Engineer: The target is a DUF982 domain-containing protein from Pseudomonadota, possibly just one domain of it.

Target sequence: MNDRMFDSPVFIKNGNNFIQEIACLEDALEFLYEWPKPRRTPIYHTAVRACQHAFQSDYPLAFAKSAFEGFARSAKVLEELAVPPAWMTSRNSGHGGKVA

Starting minibinder: HRRRFRRVRLNEASDAMLREFVERLRRRGMSDEEIIRELLRHNGELLRELREYTEEYLRRAGDGEEAREIRRSYRENLEALVRLMIRAFRAVQ

Backbone model:
Amino acid sequence: MNDRMFDSPVFIKNGNNFIQEIACLEDALEFLYEWPKPRRTPIYHTAVRACQHAFQSDYPLAFAKSAFEGFARSAKVLEELAVPPAWMTSRNSGHGGKVA
Amino acid sequence: HRRRFRRVRLNEASDAMLREFVERLRRRGMSDEEIIRELLRHNGELLRELREYTEEYLRRAGDGEEAREIRRSYRENLEALVRLMIRAFRAVQ
């Protein structure tokens, strides 16, 4: 199975009160590939490699998640609450909700 | 609001992923020593990649705010990966 689920989503602040849920390696890679090239830092590249390795092989998912969180924290987009308030999320499809 | 309780729960969930990985390797017949060696290899690869990318970016960044931010980010992420490894060792025991 190539679509490996995190044990809990990584929540990304999208500005304007929106939260995006990154629930699996595919979500993480999609987010990373869309990240603006001028903002691609050393931890960005490490996160891409860790997620690619976990997607393509038996690389530990926990390491890929941690590297992605490190990228998101360094980029100042990581929402560090364990469970966002219900009004900020949607339970549909694993991508985050939006409510103001 | 009970934010500290929720943070503790999140950390425990991350340990569950490490335990699941360890259990999967045990089901393949790997010994604890072999599992620890594999975890060290994976973490070492991440650390090496982080260092190499950081060095490349620092060669291109002057000696200003960008370089300071790159160094701060490196230290923070290095510390996180070390903590991850400590938690991974606990999952083996």

Analyst: All the structures and outcomes here are computed, and none comes from an experiment.

Engineer: The first round is R7->Y, in a binder loop. What does the arginine touch, and how does the substitution fare?

Analyst: It lies against the target's E80 and forms a salt bridge with it. The predicted effect is strongly negative, and the variant has no reliable pose. Tyrosine cannot supply a positive charge, which may be what this acidic spot needs. The starting design remains the template.

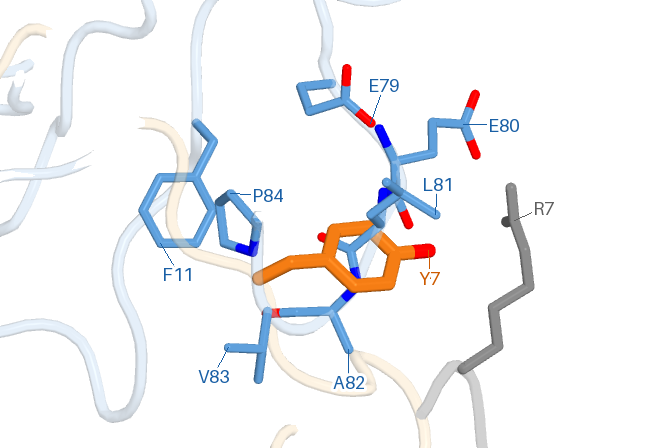
R7->Y overlaid on the earlier pose near target E79, E80, L81 and A82, with the old side chain gray, the new one orange and target residues blue. Only one of the repeated predictions is pictured each time, with dashes for its possible hydrogen bonds; a bond that most other predictions lack is treated as absent in the text.

Engineer: What about L84->F, in the binder's third helix?

Analyst: L84 rests against the target's F63. Phenylalanine here is predicted to diminish binding. The model cannot place the variant with confidence, so I can only infer that a rigid ring fits this spot less well than leucine does.

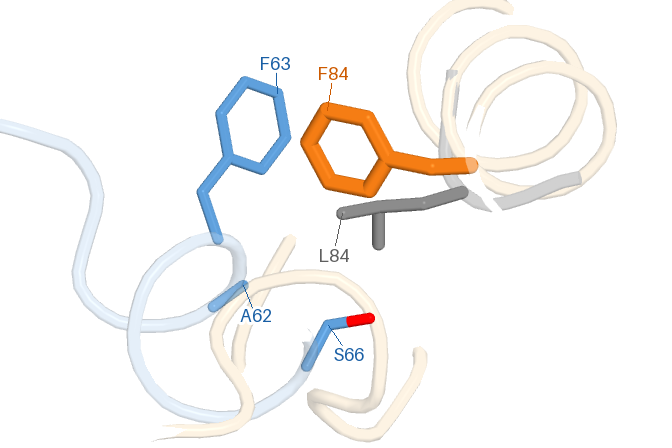
L84->F overlaid on the earlier pose beside target A62, F63 and S66.

Engineer: And L39->K, in the second helix?

Analyst: L39 only grazes the target's F63. Predicted affinity falls sharply, and no dependable pose emerges. With so little direct contact, the leucine may matter mainly for the binder's own hydrophobic packing, where a charge would be costly.

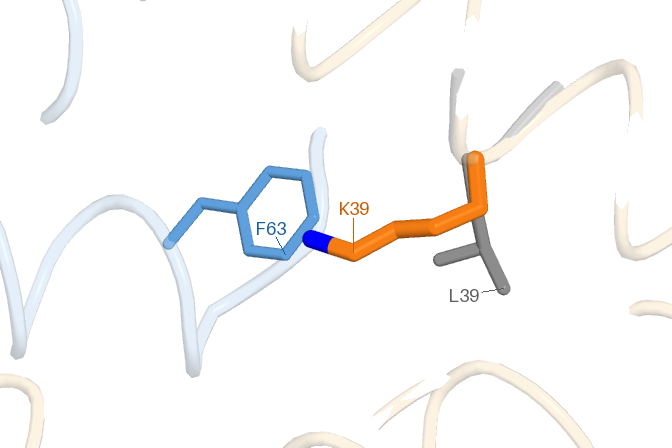
L39->K overlaid on the earlier pose near target F63.

Engineer: Back in the loop, how does R7->L do?

Analyst: It replaces the same arginine that pairs with the target's E80. The result is a large predicted loss, again with an uncertain pose. Both an aromatic and an aliphatic replacement fare badly, which suggests that hydrophobic bulk cannot stand in for arginine's charge and reach.

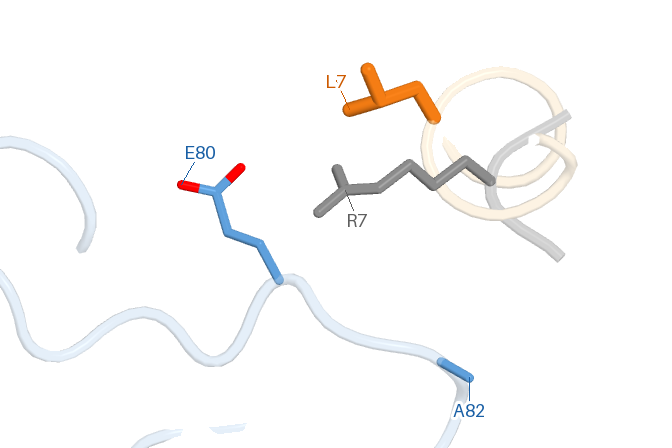
R7->L with target E80 and A82.

Engineer: Next is S73->E, in the third helix. What is the serine doing?

Analyst: It hydrogen-bonds to the target's S74. The predicted effect of the substitution is positive. Glutamate hydrogen-bonds to the target's T41 and the backbone of I43, and lies along I43 and S74. Elsewhere, binder V8 now meets target A82, and binder L84 meets target S66.

The longer side chain probably reaches partners that serine cannot. I43 is near the start of a target helix, where exposed backbone NH groups tend to welcome a carboxylate. This variant becomes the template.

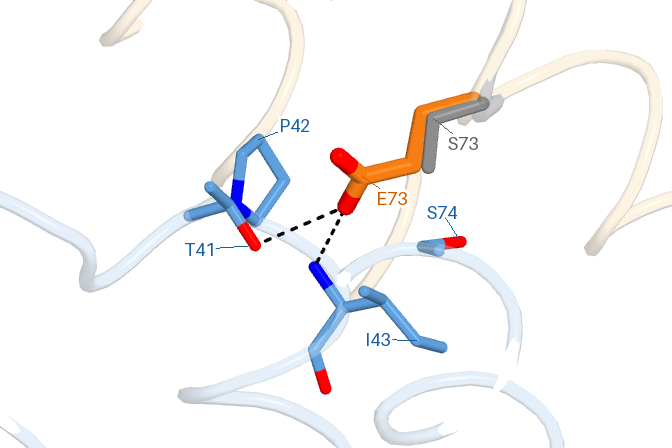
S73->E with target T41, P42, I43 and S74.

Engineer: What happens with Y53->T, in the second helix?

Analyst: The tyrosine sits against the target's P42 and H45. Threonine is predicted to diminish binding severely, and the complex has no trustworthy pose. A short, branched side chain probably cannot cover the surface that the ring does, and it is also a poor helix former.

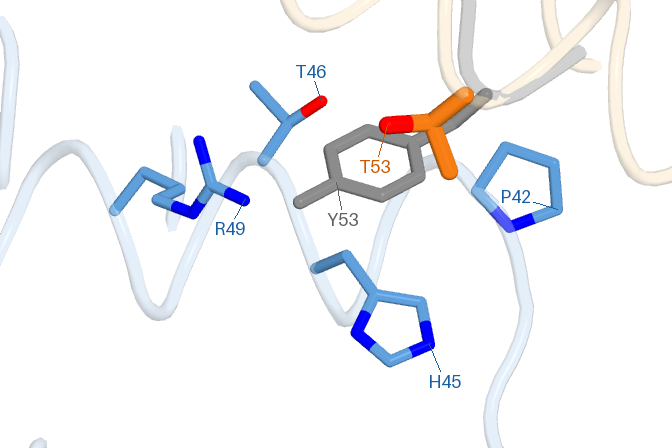
Y53->T with target P42, H45, T46 and R49.

Engineer: How about E66->R, in the third helix?

Analyst: E66 has no consistent contact with the target. Predicted affinity falls steeply. Arginine finds no partner either, while binder E73 loses its hydrogen bonds to target T41 and I43, and binder V8 leaves target A82. Reversing the charge might disturb the helix that carries E73, but the contacts do not settle the cause.

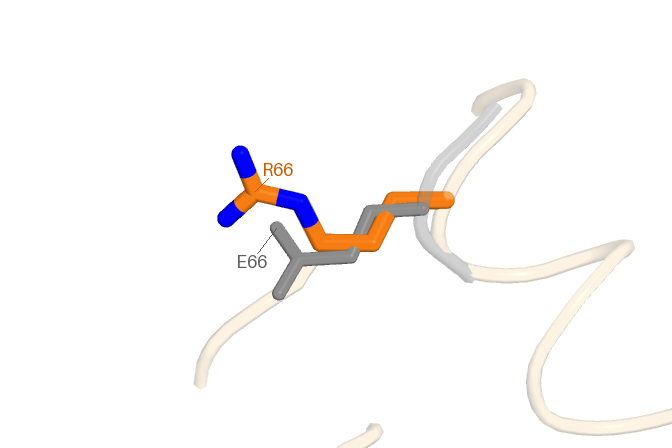
E66->R, with no target residue close enough to be drawn.

Engineer: In the same helix, what does I70->V do?

Analyst: I70 just brushes the target's P42. The substitution brings a large predicted loss. Valine still brushes P42, but binder L50 loses its contact with that proline, binder L10 leaves target E80, and the salt bridge from binder R24 to target D58 disappears. Such scattered changes suggest that isoleucine helps hold the binder's helices in position.

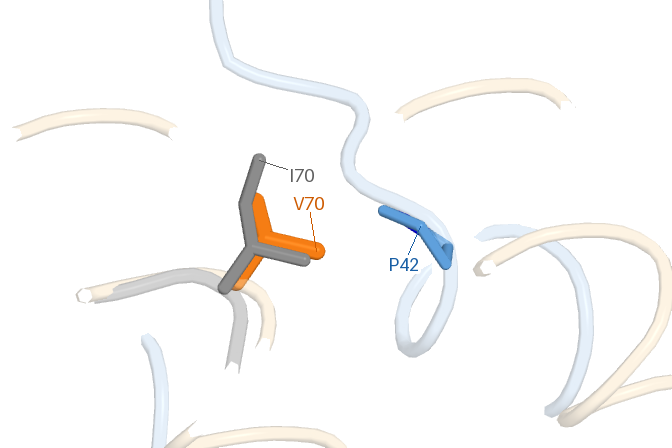
I70->V with target P42.

Engineer: And R2->K, in the loop at the binder's N-terminus?

Analyst: R2 makes only glancing contact with the target's M88. Predicted affinity is essentially unchanged. Lysine keeps the charge and has no lasting contact, so this position probably contributes little.

Binder L10 does lose target E80, and binder E73 loses its hydrogen bonds to target T41 and I43. Since that happens at no clear cost, those particular losses are weak explanations on their own. The template keeps R2.

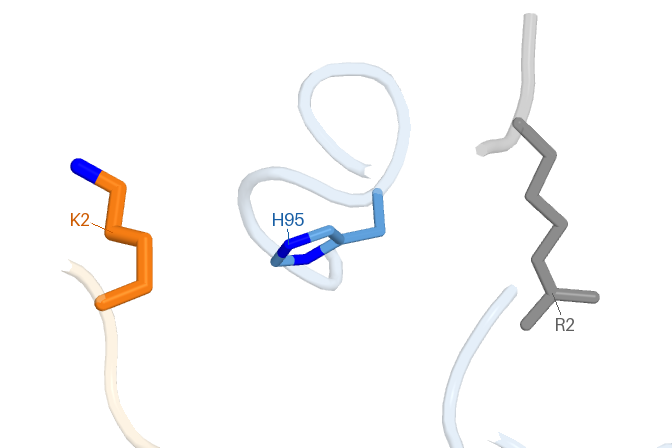
R2->K near target H95, with the old binder overlaid on the new pose.

Engineer: What about L39->F?

Analyst: This is the second-helix leucine at the edge of the target's F63. The predicted effect is strongly negative, with no reliable placement of the binder. Lysine and phenylalanine both do poorly here, so being hydrophobic is apparently insufficient. The position may need leucine's size and shape.

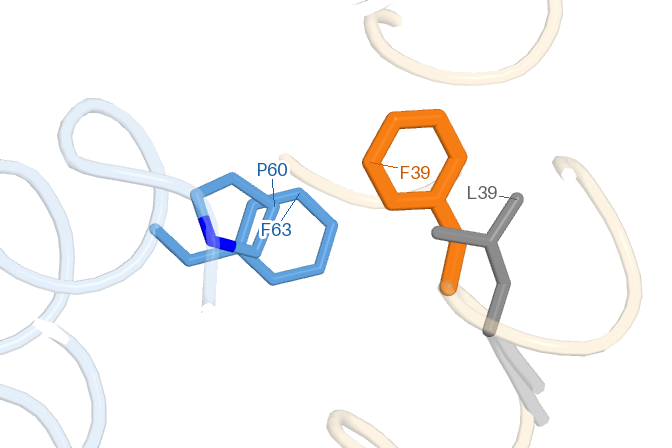
L39->F with target P60 and F63.

Engineer: In the first helix, how does N11->G fare?

Analyst: N11 lightly touches the target's E69 and R73. Predicted affinity falls a long way, and the pose is uncertain. Those faint contacts hardly explain it. Asparagine may help organize the start of this helix, which a flexible glycine could loosen.

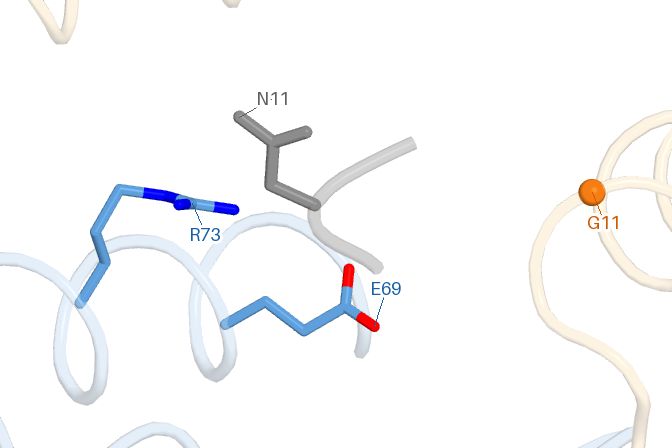
N11->G overlaid on the earlier pose near target E69 and R73.

Engineer: Then R72->L, in the third helix?

Analyst: R72 sits close to the target's K76, putting two positive charges together. The substitution is predicted to diminish binding. Leucine removes that pairing but makes no stable contact of its own. Binder S14 gains a backbone hydrogen bond to target D7, while binder E73 loses its hydrogen bonds to target T41 and I43 and also its packing against I43. Disturbing this neighbor may cost more than relieving the repulsion gains.

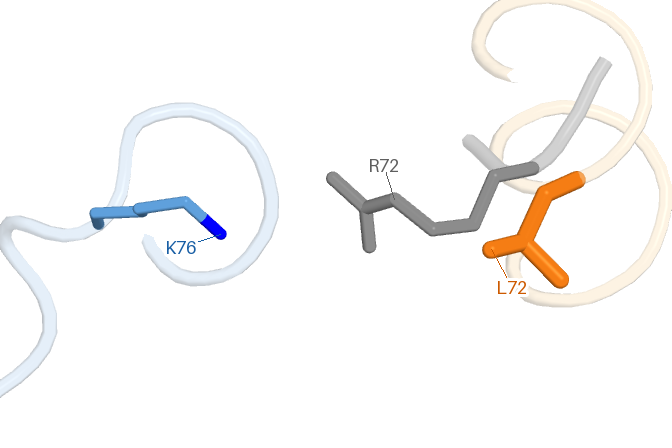
R72->L with target K76.

Engineer: What does N11->R do?

Analyst: It replaces the asparagine that skims the target's E69 and R73. There is a large predicted loss, and the model settles on no convincing pose, so there is no evidence of a salt bridge to E69. With both glycine and arginine doing badly, I infer that asparagine's compact polar shape suits the local structure.

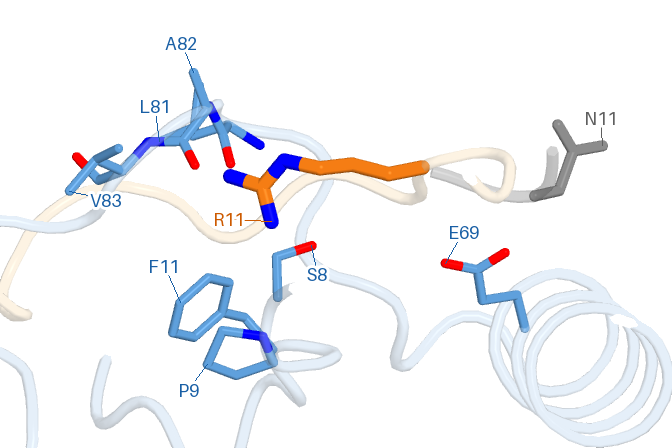
N11->R overlaid on the earlier pose near target S8, P9, F11, E69, L81, A82 and V83.

Engineer: And the binder's own E69, in the third helix, with E69->L?

Analyst: That glutamate has marginal contact with the target's K76. The predicted effect is negative and large. Leucine does not engage the target, and the binder shifts. Its L10 leaves target E80, its M17 leaves target K65, and its R24 loses the salt bridge to target D58. The glutamate may help orient the binder through electrostatics or stabilize its helix, though the contacts cannot distinguish the two.

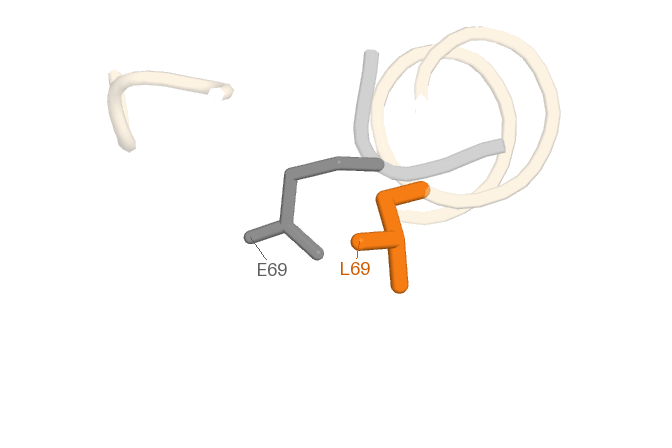
E69->L with the old binder overlaid on the new pose and no target residue close enough to be drawn.

Engineer: Further along that helix, what about L81->F?

Analyst: L81 makes no persistent contact with the target. Phenylalanine is predicted to boost binding greatly. Its ring nestles against the target's I43, T46 and A67, and binder R72 is no longer close to target K76. The ring probably fills a largely nonpolar space that leucine leaves open. This variant, carrying both E73 and F81, becomes the template.

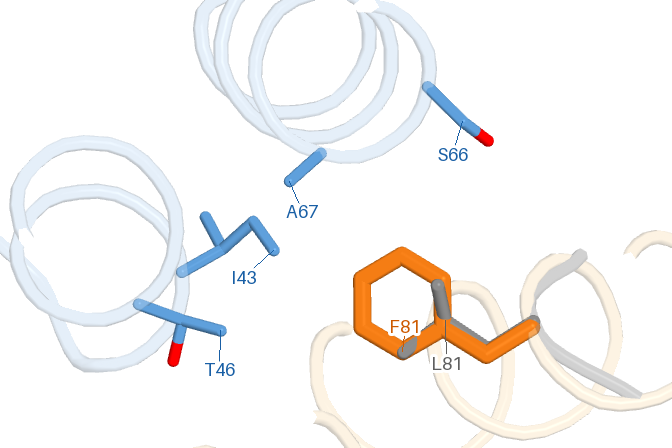
L81->F with target I43, T46, S66 and A67.

Engineer: How does Y53->F compare with that template?

Analyst: Y53, in the second helix, now lies against the target's P42, H45, T46 and R49. The predicted effect is neutral. Phenylalanine keeps the same contacts. Taken with the threonine result, this suggests that the ring matters and the hydroxyl is dispensable. The template keeps Y53.

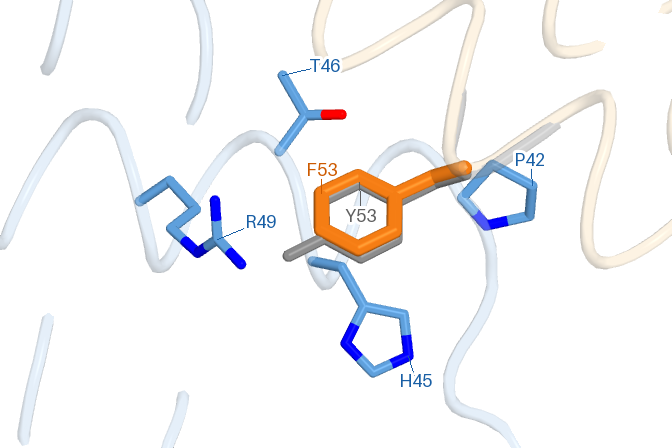
Y53->F with target P42, H45, T46 and R49.

Engineer: Which design is best overall?

Analyst: The one with S73->E + L81->F. It shows a large predicted gain over the start, and its interface is modelled with confidence.

Final sequence: HRRRFRRVRLNEASDAMLREFVERLRRRGMSDEEIIRELLRHNGELLRELREYTEEYLRRAGDGEEAREIRREYRENLEAFVRLMIRAFRAVQ

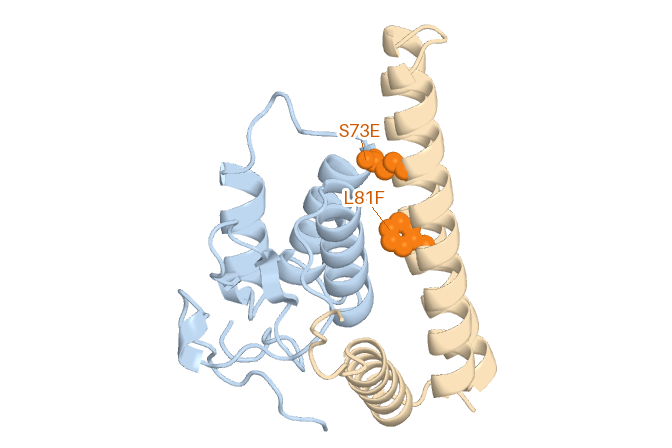
The whole final complex, with the target pale blue, the binder pale orange and the side chains that differ from the start as orange spheres.

Engineer: So what does this target want from a binder?

Analyst: The predictions favor broad, well-fitted coverage of two patches. At the target's P42, I43, H45 and T46, that means aromatic rings at binder positions 53 and 81, with F81 also reaching target A67. Binder L46, L50, T54 and Y57 complete this patch. At the target's P60 to F63, the modelled contacts come from binder M17, L18, F21, H42, N43, L84 and A88, mostly nonpolar side chains, of which only L84 is varied here.

Polar contacts border these patches. The predictions favor glutamate at binder position 73, reaching target T41 and the I43 backbone. Binder Y57 hydrogen-bonds to target H45 and the R40 backbone, and binder N77 to target S74. Salt bridges join binder R24 and R28 to target D58, and binder E49 to target R49. Arginine is also preferred at binder position 7, although its early bridge to target E80 is not a steady contact in the final model.

The predictions argue against shrinking the ring at binder position 53 or adding rings indiscriminately, since phenylalanine helps at 81 but hurts at 39 and 84. They also favor keeping binder N11, L39, E66, E69, I70 and R72. These touch the target little or not at all, yet every replacement tried for them is predicted to weaken binding.